A loop glutamate, caught between an arginine and a lysine of the binder, marked this site on a metallophosphoesterase from Pseudomonadota. The binder was a 114-residue nanobody. All structures and binding outcomes here were computed, and none came from an assay.

Target: MQDAVRRVEAPGPVAVIGDIHGEAGLLARLLERLPEDALVVCVGDLGDRGPDTRGVLDRLIERGAVGVLGNHDLWLRDWAVGRGFDRMALTPSMGGVTTLQSYGVKPGDIEAQAPRVPEHHRRWLAALPVALDLVVAGQPWWVIHAGVPLHVRFPPGIELAELVPWLAREAPEALLWPKTPPDMMIPVDRPVIMGHQPQPRPLDLGHLIAVDTGSGRGGALSALLLPERRFLTIR

Starting nanobody: DVQLQESGGGLVQAGGSLRLSCAASGSIDSFNLMGWWRQAPGKEREFVARIGIVGVTKLADSVKGRFTISIDSAENTLALQMNRLKPEDTAVYYCFANRNAQYWGQGTQVTVSS

The predicted pose of the binder on its target:
């Protein structure tokens, strides 16, 4: 079993990149704007909709990126590692046809074509946690794809510092799927950086930072730069 | 806990060559990214070269054609071959690696005399 929470430390600079959704061109331009020693962190939703999911993973892996799962990454990971193919990926709402096309999948048995995903892509996807315990220049953050929604269920009496680890282990879907607005998030023990919910521009609400600006649906690709706590956006 | 140790620095005449090595505790194949940065006196640290997990390299424009970065998995080392050295290459050279954190070596001095 992969760890549900992974700890990562860096002195900075760090760039936390919003949902990419197969836009390898936007990703390439964003990466060109970063210092070469910047740690790249993704918030999940690497593929689907946009045309070049394979190119997105190639770039992230070669850049030494870390990150978390998004809800769109679940079917891709499971298919790539041989756990079967979820046909929900083919729906217009998921937009996974373009991901399959980027790996050269042909008409026919999609499940049998999982070996078209390179081995290093499979290993990298399999290693993605649900939540990232990120420390930049001594300042702690959470990276969680869907944030921590206000109405999430949890055990009575749970310590605040244990809430994210518990959810990541016991109810990971609550950190991946809910379409809860950024202003309806629980303030947890440290600021949370999230994607999942596209915004017209990145938002910093203090305890919650939203970096999804609609890549893959005609929007921009944005990043939070740490420790400076400012945004970079590529249109 | 990762430790990086550079070696191979020293004094060399302009036009000469030098090979830097970086030894890592643990398997060098476990890193997502490795590379070399350098810092000259009074200047900011600057990128020199990096190599990714599948062997794709990038070099700074100022060293392209002169420097080569490589990994020797059998020796468990990262190397920087530096040819046609110039006085402007004089700096402390730092090994860098990325996995679950960023790791820096202590640095090795390279001095290129005219």
């Amino acid at each position: 079993m992969q760890d549900a929470v992974r700890r990562v430390e860096a002195p900075g600079p760090v760039a936390v990149i919003g949902d990419i959704h197969g836009e390898a061109g936007l990703l390439a331009r964003l990466l060109e704007r970063l210092p070469e020693d910047a740690l790249v962190v993704c918030v999940g939703d690497l593929g689907d909709r946009g045309p070049d999911t394979r190119g997105v993973l190639d770039r992230l892996i070669e850049r030494g990126a870390v990150g978390v799962l998004g809800n769109h990454d679940l079917w891709l990971r499971d298919w790539a590692v041989g756990r079967g193919f979820d046909r929900m990926a083919l729906t217009p709402s998921m937009g996974g046809v373009t991901t399959l096309q980027s790996y050269g999948v042909k008409p026919g048995d999609i499940e049998a074509q999982a070996p078209r995903v390179p081995e290093h892509h499979r290993r990298w996807l399999a290693a993605l946690p649900v939540a990232l315990d990120l420390v930049v220049a001594g300042q702690p953050w959470w990276v969680i794809h869907a944030g921590v929604p206000l109405h999430v269920r949890f055990p009575p009496g749970i310590e605040l510092a244990e809430l994210v680890p518990w959810l990541a282990r016991e109810a990971p879907e609550a950190l991946l799927w809910p379409k809860t607005p950024p202003d309806m998030m629980i303030p947890v023990d440290r600021p949370v950086i999230m994607g999942h919910q596209p915004q017209p521009r990145p938002l910093d609400l203090g305890h919650l930072i939203a970096v999804d600006t609609g890549s893959g649906r005609g929007g921009a690709l944005s990043a939070l730069l740490l420790p400076e706590r400012r945004f970079l956006t590529i249109r | 806990d990762v430790q990086l140790q550079e070696s191979g620095g020293g004094l060399v005449q302009a036009g000469g060559s030098l090979r830097l090595s970086c030894a890592a505790s643990g398997s060098i194949d476990s890193f997502n990214l490795m590379g070399w940065w350098r810092q000259a006196p009074g200047k900011e640290r600057e990128f020199v070269a990096r190599i990714g997990i599948v062997g794709v390299t990038k070099l700074a424009d100022s060293v392209k054609g002169r420097f080569t970065i490589s990994i020797d998995s059998a020796e468990n080392t990262l190397a920087l071959q530096m040819n046609r050295l110039k006085p402007e290459d004089t700096a402390v050279y730092y090994c860098f690696a990325n996995r679950n954190a960023q790791y820096w070596g202590q640095g090795t001095q390279v001095t290129v005399s005219s």

Numbering runs sequentially along each chain, without an antibody scheme. The glutamate was target E36, salt-bridged to binder R50 and K58 and flanked by framework W37 and F47. The nanobody's CDR2 lay against helical target residues I61, E62 and H120, while CDR3 made backbone hydrogen bonds with strand residue E9. In CDR1, N32 rested on target G64. Substitutions always refer to the binder, and each variant was made from, and compared with, the best design so far.

In terms of predicted binding, N100D with A101K made the nanobody superior to the start, and both were kept. D100 preserved the backbone hydrogen bond with target E9, and K101 packed on E9 as alanine had. A lysine beside a glutamate could be electrostatically helpful, but no new salt bridge appeared to explain the gain.

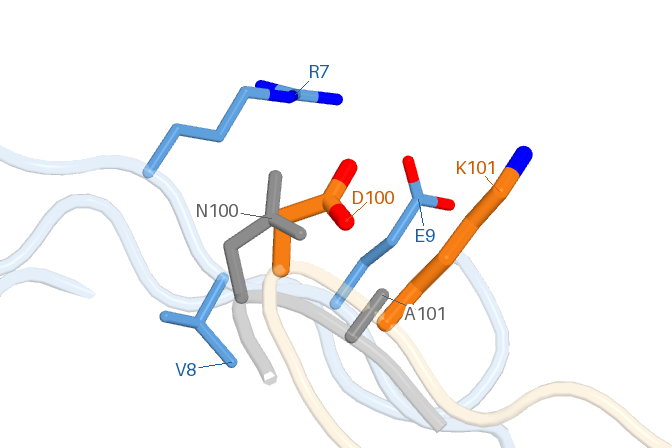
N100D and A101K beside target R7, V8 and E9, with old side chains gray, new ones orange and target residues blue. Dashes in these pictures mark polar contacts in a single prediction; the text follows the consensus of the predictions, so the two can differ.

With N32Q and K101R, modelled binding weakened sharply. Q32 still lay on target G64 and R101 on E9, while binder W104 picked up packing with D37. Both side chains had grown without changing charge, and the contacts offered no clear reason for the loss.

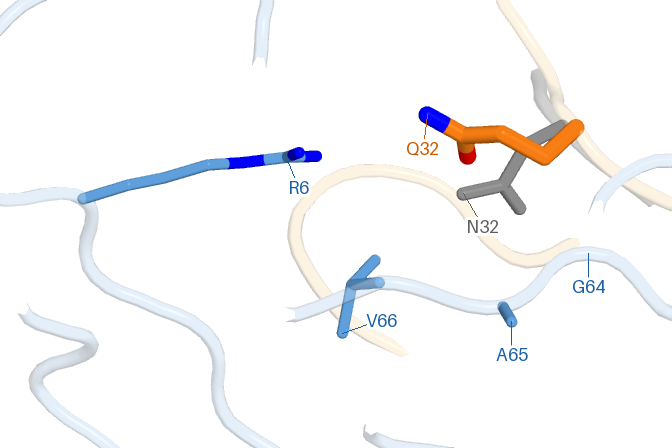
N32Q near target R6, G64, A65 and V66.

Together, V54I, G55K and N98R increased the predicted affinity, and all three were carried forward. I54 stayed on target H120, and K55 found no lasting partner. N98 had hydrogen-bonded to the backbone of target G64, whereas R98 reached the backbone of D37 and A38 and packed on L39. Binder Q102 gave up its own bond to D37. Arginine suits exposed carbonyls, having a long reach and several donors, so it was a plausible contributor, though it was not tested alone.

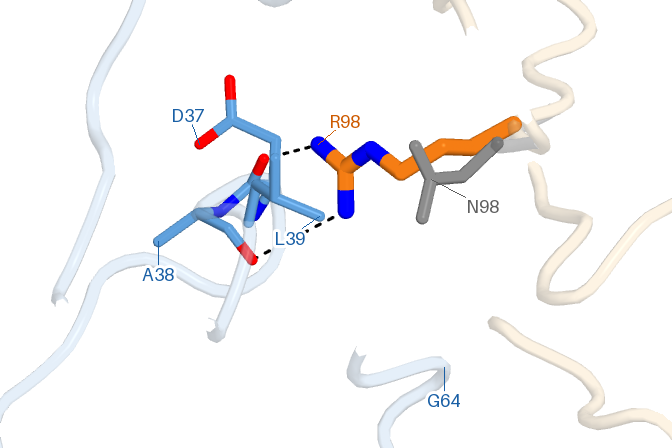
N98R among target D37, A38, L39 and G64.

Per the model, binding after I54V, R98N and K101A moved downward. V54 and A101 kept their contacts with target H120 and E9, but N98 lost the arginine's hydrogen bonds and only grazed L39 and G64. Binder Q102 regained its bond to D37 and packed on A10, and L33 met target R63, which apparently did not compensate.

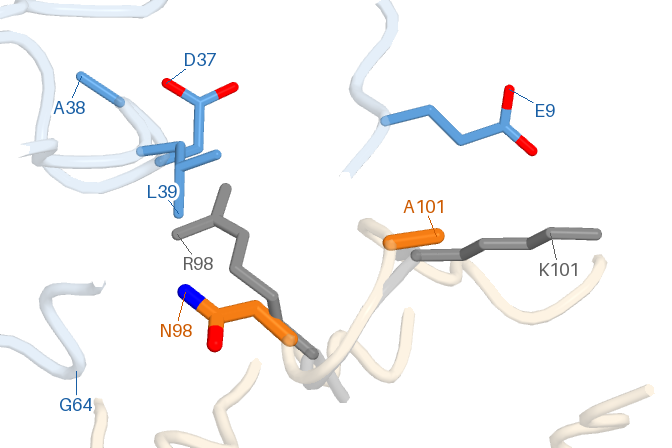
R98N and K101A with target E9, D37, A38, L39 and G64.

Given I53S, R98Q and Q102T, the next variant was expected to fall far short of the best design so far. S53 scarcely reached target I61, although binder I54 now packed on I61 and E62. Q98 retained L39 without the hydrogen bonds, and T102 stayed on P11. Binder W37 also lost E36, and R50 lost its bond to the E62 backbone, suggesting a disturbance across the interface.

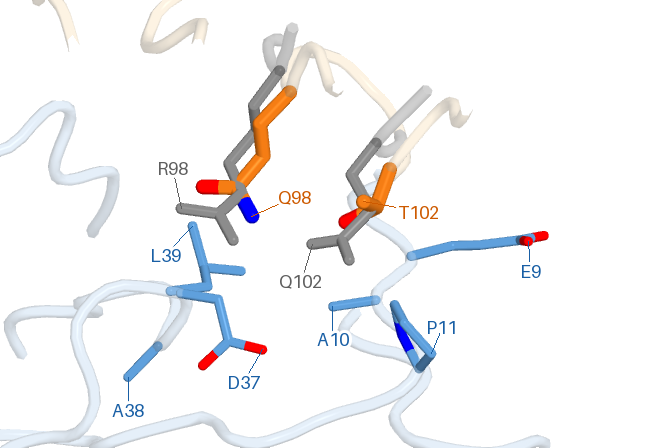
R98Q and Q102T with target E9, A10, P11, D37, A38 and L39.

Following I54V and D100N, computed binding was essentially unaltered, and the pair was not adopted. V54 still packed on target H120. By this stage D100 had a salt bridge with target R6, which N100 replaced with a hydrogen bond while keeping the backbone link to E9. Unless the two effects cancelled, neither the charge at 100 nor the extra carbon at 54 mattered much.

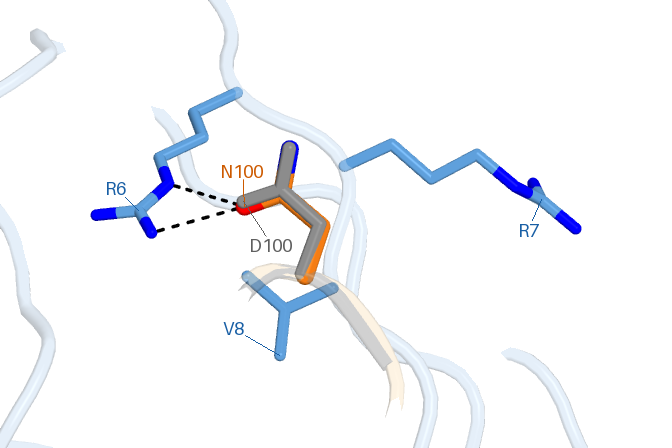
D100N beside target R6, R7 and V8.

The combination I54L, V56H and D100L presumably made the binder inferior to the best design so far. L54 kept target H120 and added packing and a backbone hydrogen bond with E62, and H56 packed on E62 as valine had. L100 held the E9 backbone bond but could only lean against R6. Offering a hydrocarbon to that charged group may have cost more than the added contacts returned.

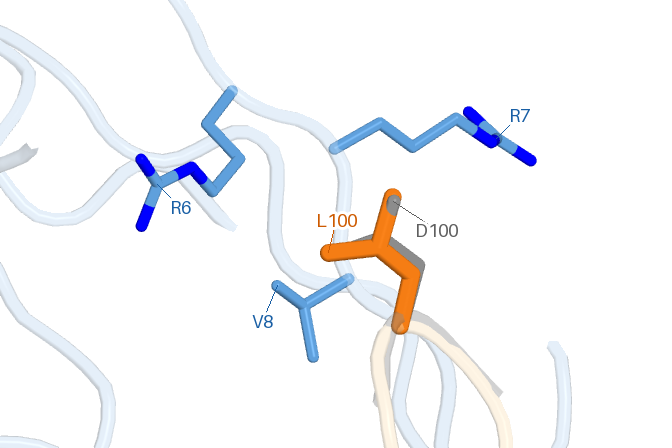
D100L beside target R6, R7 and V8.

With K101A and Q102S, predicted binding fell steeply. A101 still packed on target E9, but S102 merely brushed E9, A10 and P11, where glutamine had sat against P11. Serine was probably too short to cover the proline ring, and losing the positive charge near E9 may have added to the damage.

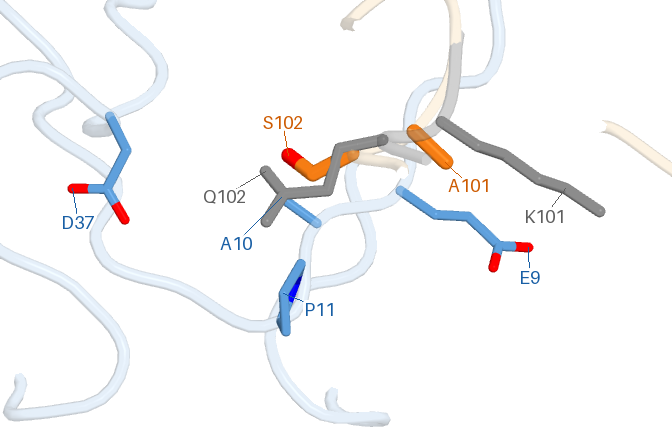
Q102S and K101A with target E9, A10, P11 and D37.

N32Q with R98H greatly decreased the modelled affinity. Q32 traded packing on target G64 for glancing contacts with R6, G64 and V66. H98 kept L39 but bonded to the G64 backbone instead of D37 and A38, much like the original asparagine. Binder Q102 recovered its D37 bond, while R50 lost its bond to E62. Histidine seemed unable to match arginine's reach.

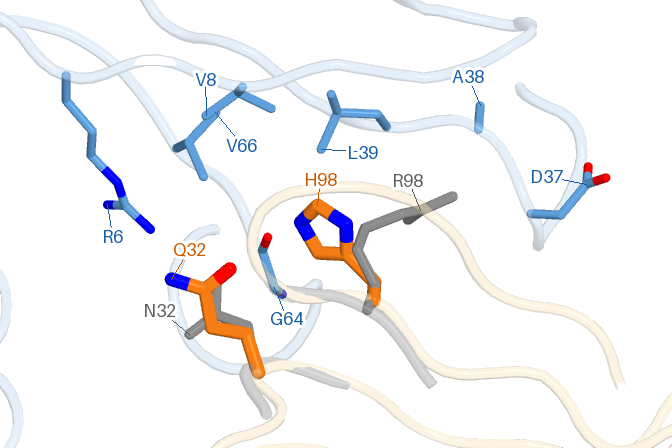
R98H and N32Q with target R6, V8, D37, A38, L39, G64 and V66.

After N32Q alone, computed binding moved downward. Q32 only skimmed target R6 and G64, and binder R98 lost its bond to A38. Glycine lets a partner approach the backbone closely, and one extra methylene apparently spoiled that fit. This substitution may therefore have contributed to both earlier losses that included it.

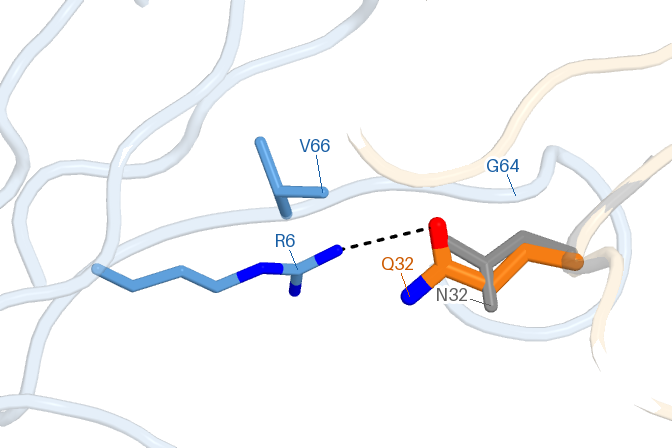
N32Q near target R6, G64 and V66.

Given G52N, R98F and D100Y, the variant was expected to bind far worse than the best design so far. It could not be placed reliably on the target, so its contacts were unknown. Aromatic rings had replaced the charged groups serving target D37, A38 and R6, and a larger residue had been put near E62. Any of these could have been responsible.

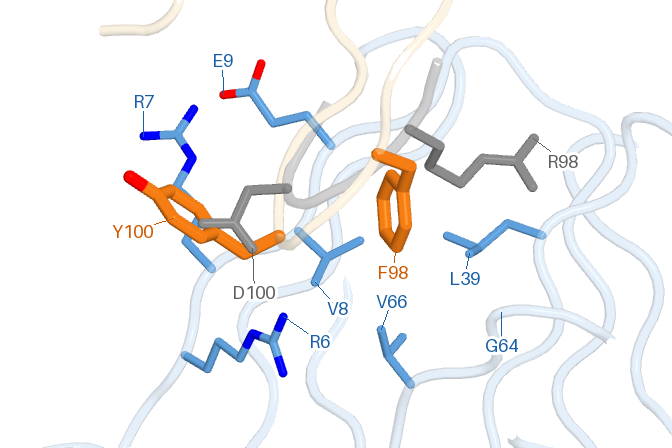
R98F and D100Y with target R6, R7, V8, E9, L39, G64 and V66.

Following V56R, predicted binding was about the same, and valine stayed. V56 had packed on target E62, whereas R56 made no persistent contact. The valine's packing thus seemed dispensable, and an arginine near a glutamate did not guarantee a salt bridge.

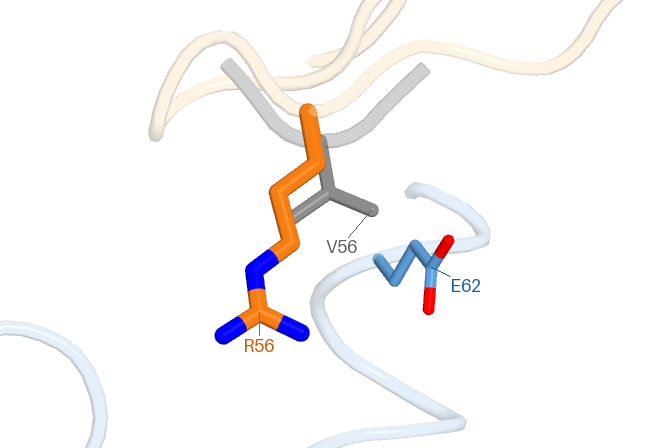
V56R near target E62.

G52S presumably made the binder superior to the best design so far, and it was kept. Glycine had hardly reached target E62, but serine packed against it, and binder I54 added I61 to its H120 contact. The small side chain probably filled a gap, and may also have steadied CDR2, since serine permits fewer backbone shapes than glycine.

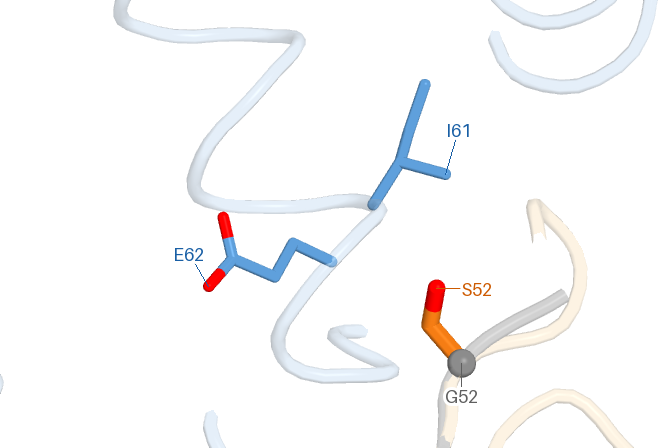
G52S beside target I61 and E62.

With N32Y, I54K and D100L, modelled binding weakened drastically, and no dependable arrangement of the complex emerged. The variant put a large ring at the position facing target G64, a charge in place of the hydrophobic contact with I61 and H120, and leucine in place of R6's partner. Each was a plausible mismatch, but their effects could not be separated.

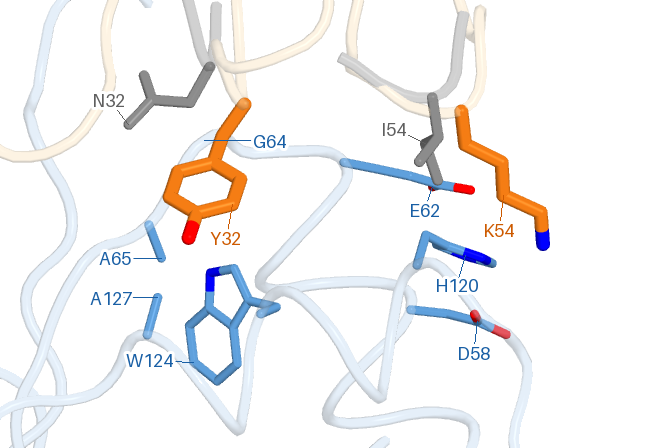
N32Y and I54K with target D58, E62, G64, A65, H120, W124 and A127.

I54R, R98G and D100E also cut the predicted affinity severely and left the binding mode uncertain. Beforehand, R98 had bonded to target D37 and packed on L39, despite lying near the like charge of R63. Glycine could supply neither side-chain contact. R54 brought a charge to the I61 and H120 patch, and E100 kept its charge but altered its reach toward R6.

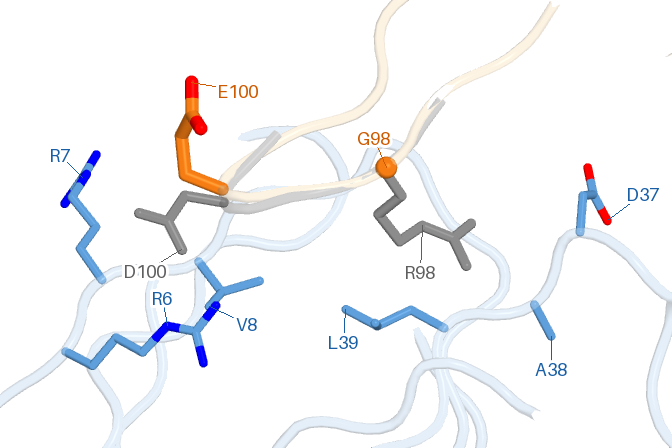
D100E and R98G laid onto the earlier design's pose, with target R6, R7, V8, D37, A38 and L39.

Per the model, binding after V56I and D100Q moved downward. I56 still packed on target E62, and binder R98 no longer sat close to R63. Q100 kept the E9 backbone bond but lost R6. Asparagine had held R6 in a variant that broke even, so side-chain length may have mattered more than charge, though V56I could share the blame.

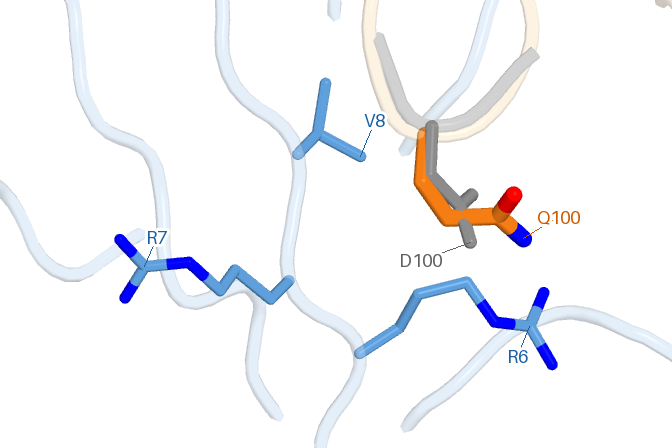
D100Q beside target R6, R7 and V8.

Given R50Q, the variant was expected to fall far below the best design so far, and it had no trustworthy docked position. R50 had salt-bridged target E36 and hydrogen-bonded to the E62 backbone, tying a loop and a helix to one side chain. Shorter, neutral glutamine probably could not do both, and removing a like charge near target R63 did not make up for it.

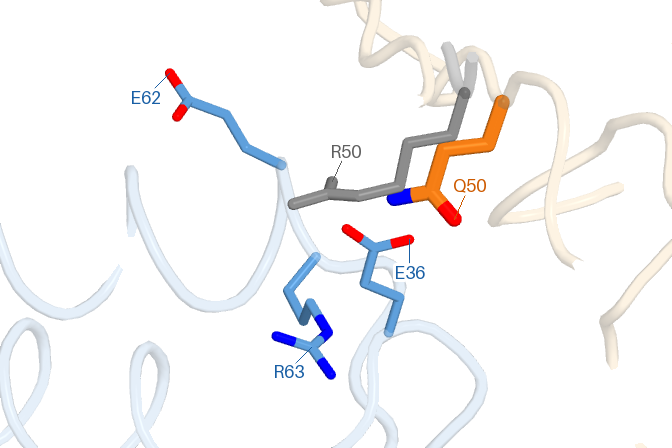
R50Q with target E36, E62 and R63.

The best design overall carried G52S, V54I, G55K, N98R, N100D and A101K. It had a confidently modelled interface and was predicted to bind far better than the start.

Final nanobody: DVQLQESGGGLVQAGGSLRLSCAASGSIDSFNLMGWWRQAPGKEREFVARISIIKVTKLADSVKGRFTISIDSAENTLALQMNRLKPEDTAVYYCFARRDKQYWGQGTQVTVSS

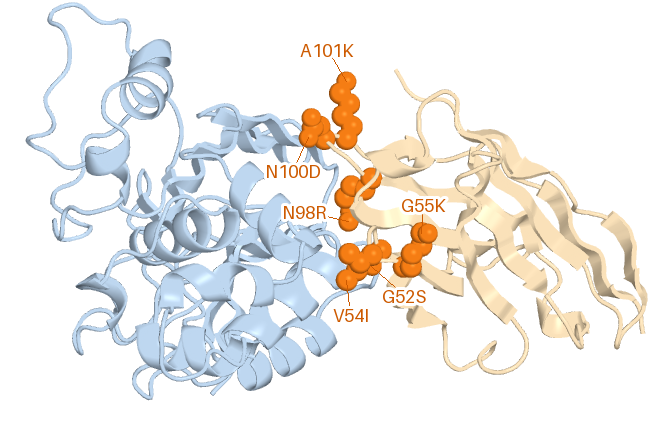
The final complex, with the target pale blue, the binder pale orange and side chains that differ from the start as orange spheres.

For this target, the predictions favored arginine at binder position 50 to span E36 and the E62 backbone, serine at 52 against E62, and asparagine over glutamine at 32 against G64. Those preferences rested on single substitutions. Binder W37, F47 and K58 also surrounded E36 but were never varied.

Combined substitutions pointed less firmly to arginine at 98 for the target's D37 backbone and L39, isoleucine or valine at 54 for H120, and aspartate or asparagine at 100 for R6. They also favored lysine at 101 beside E9 and glutamine at 102 over P11, while position 56 tolerated losing its contact. The changes to avoid, by these predictions, were replacing either arginine, enlarging 32, putting a charge at 54, shortening 102, and placing a long or hydrophobic side chain at 100.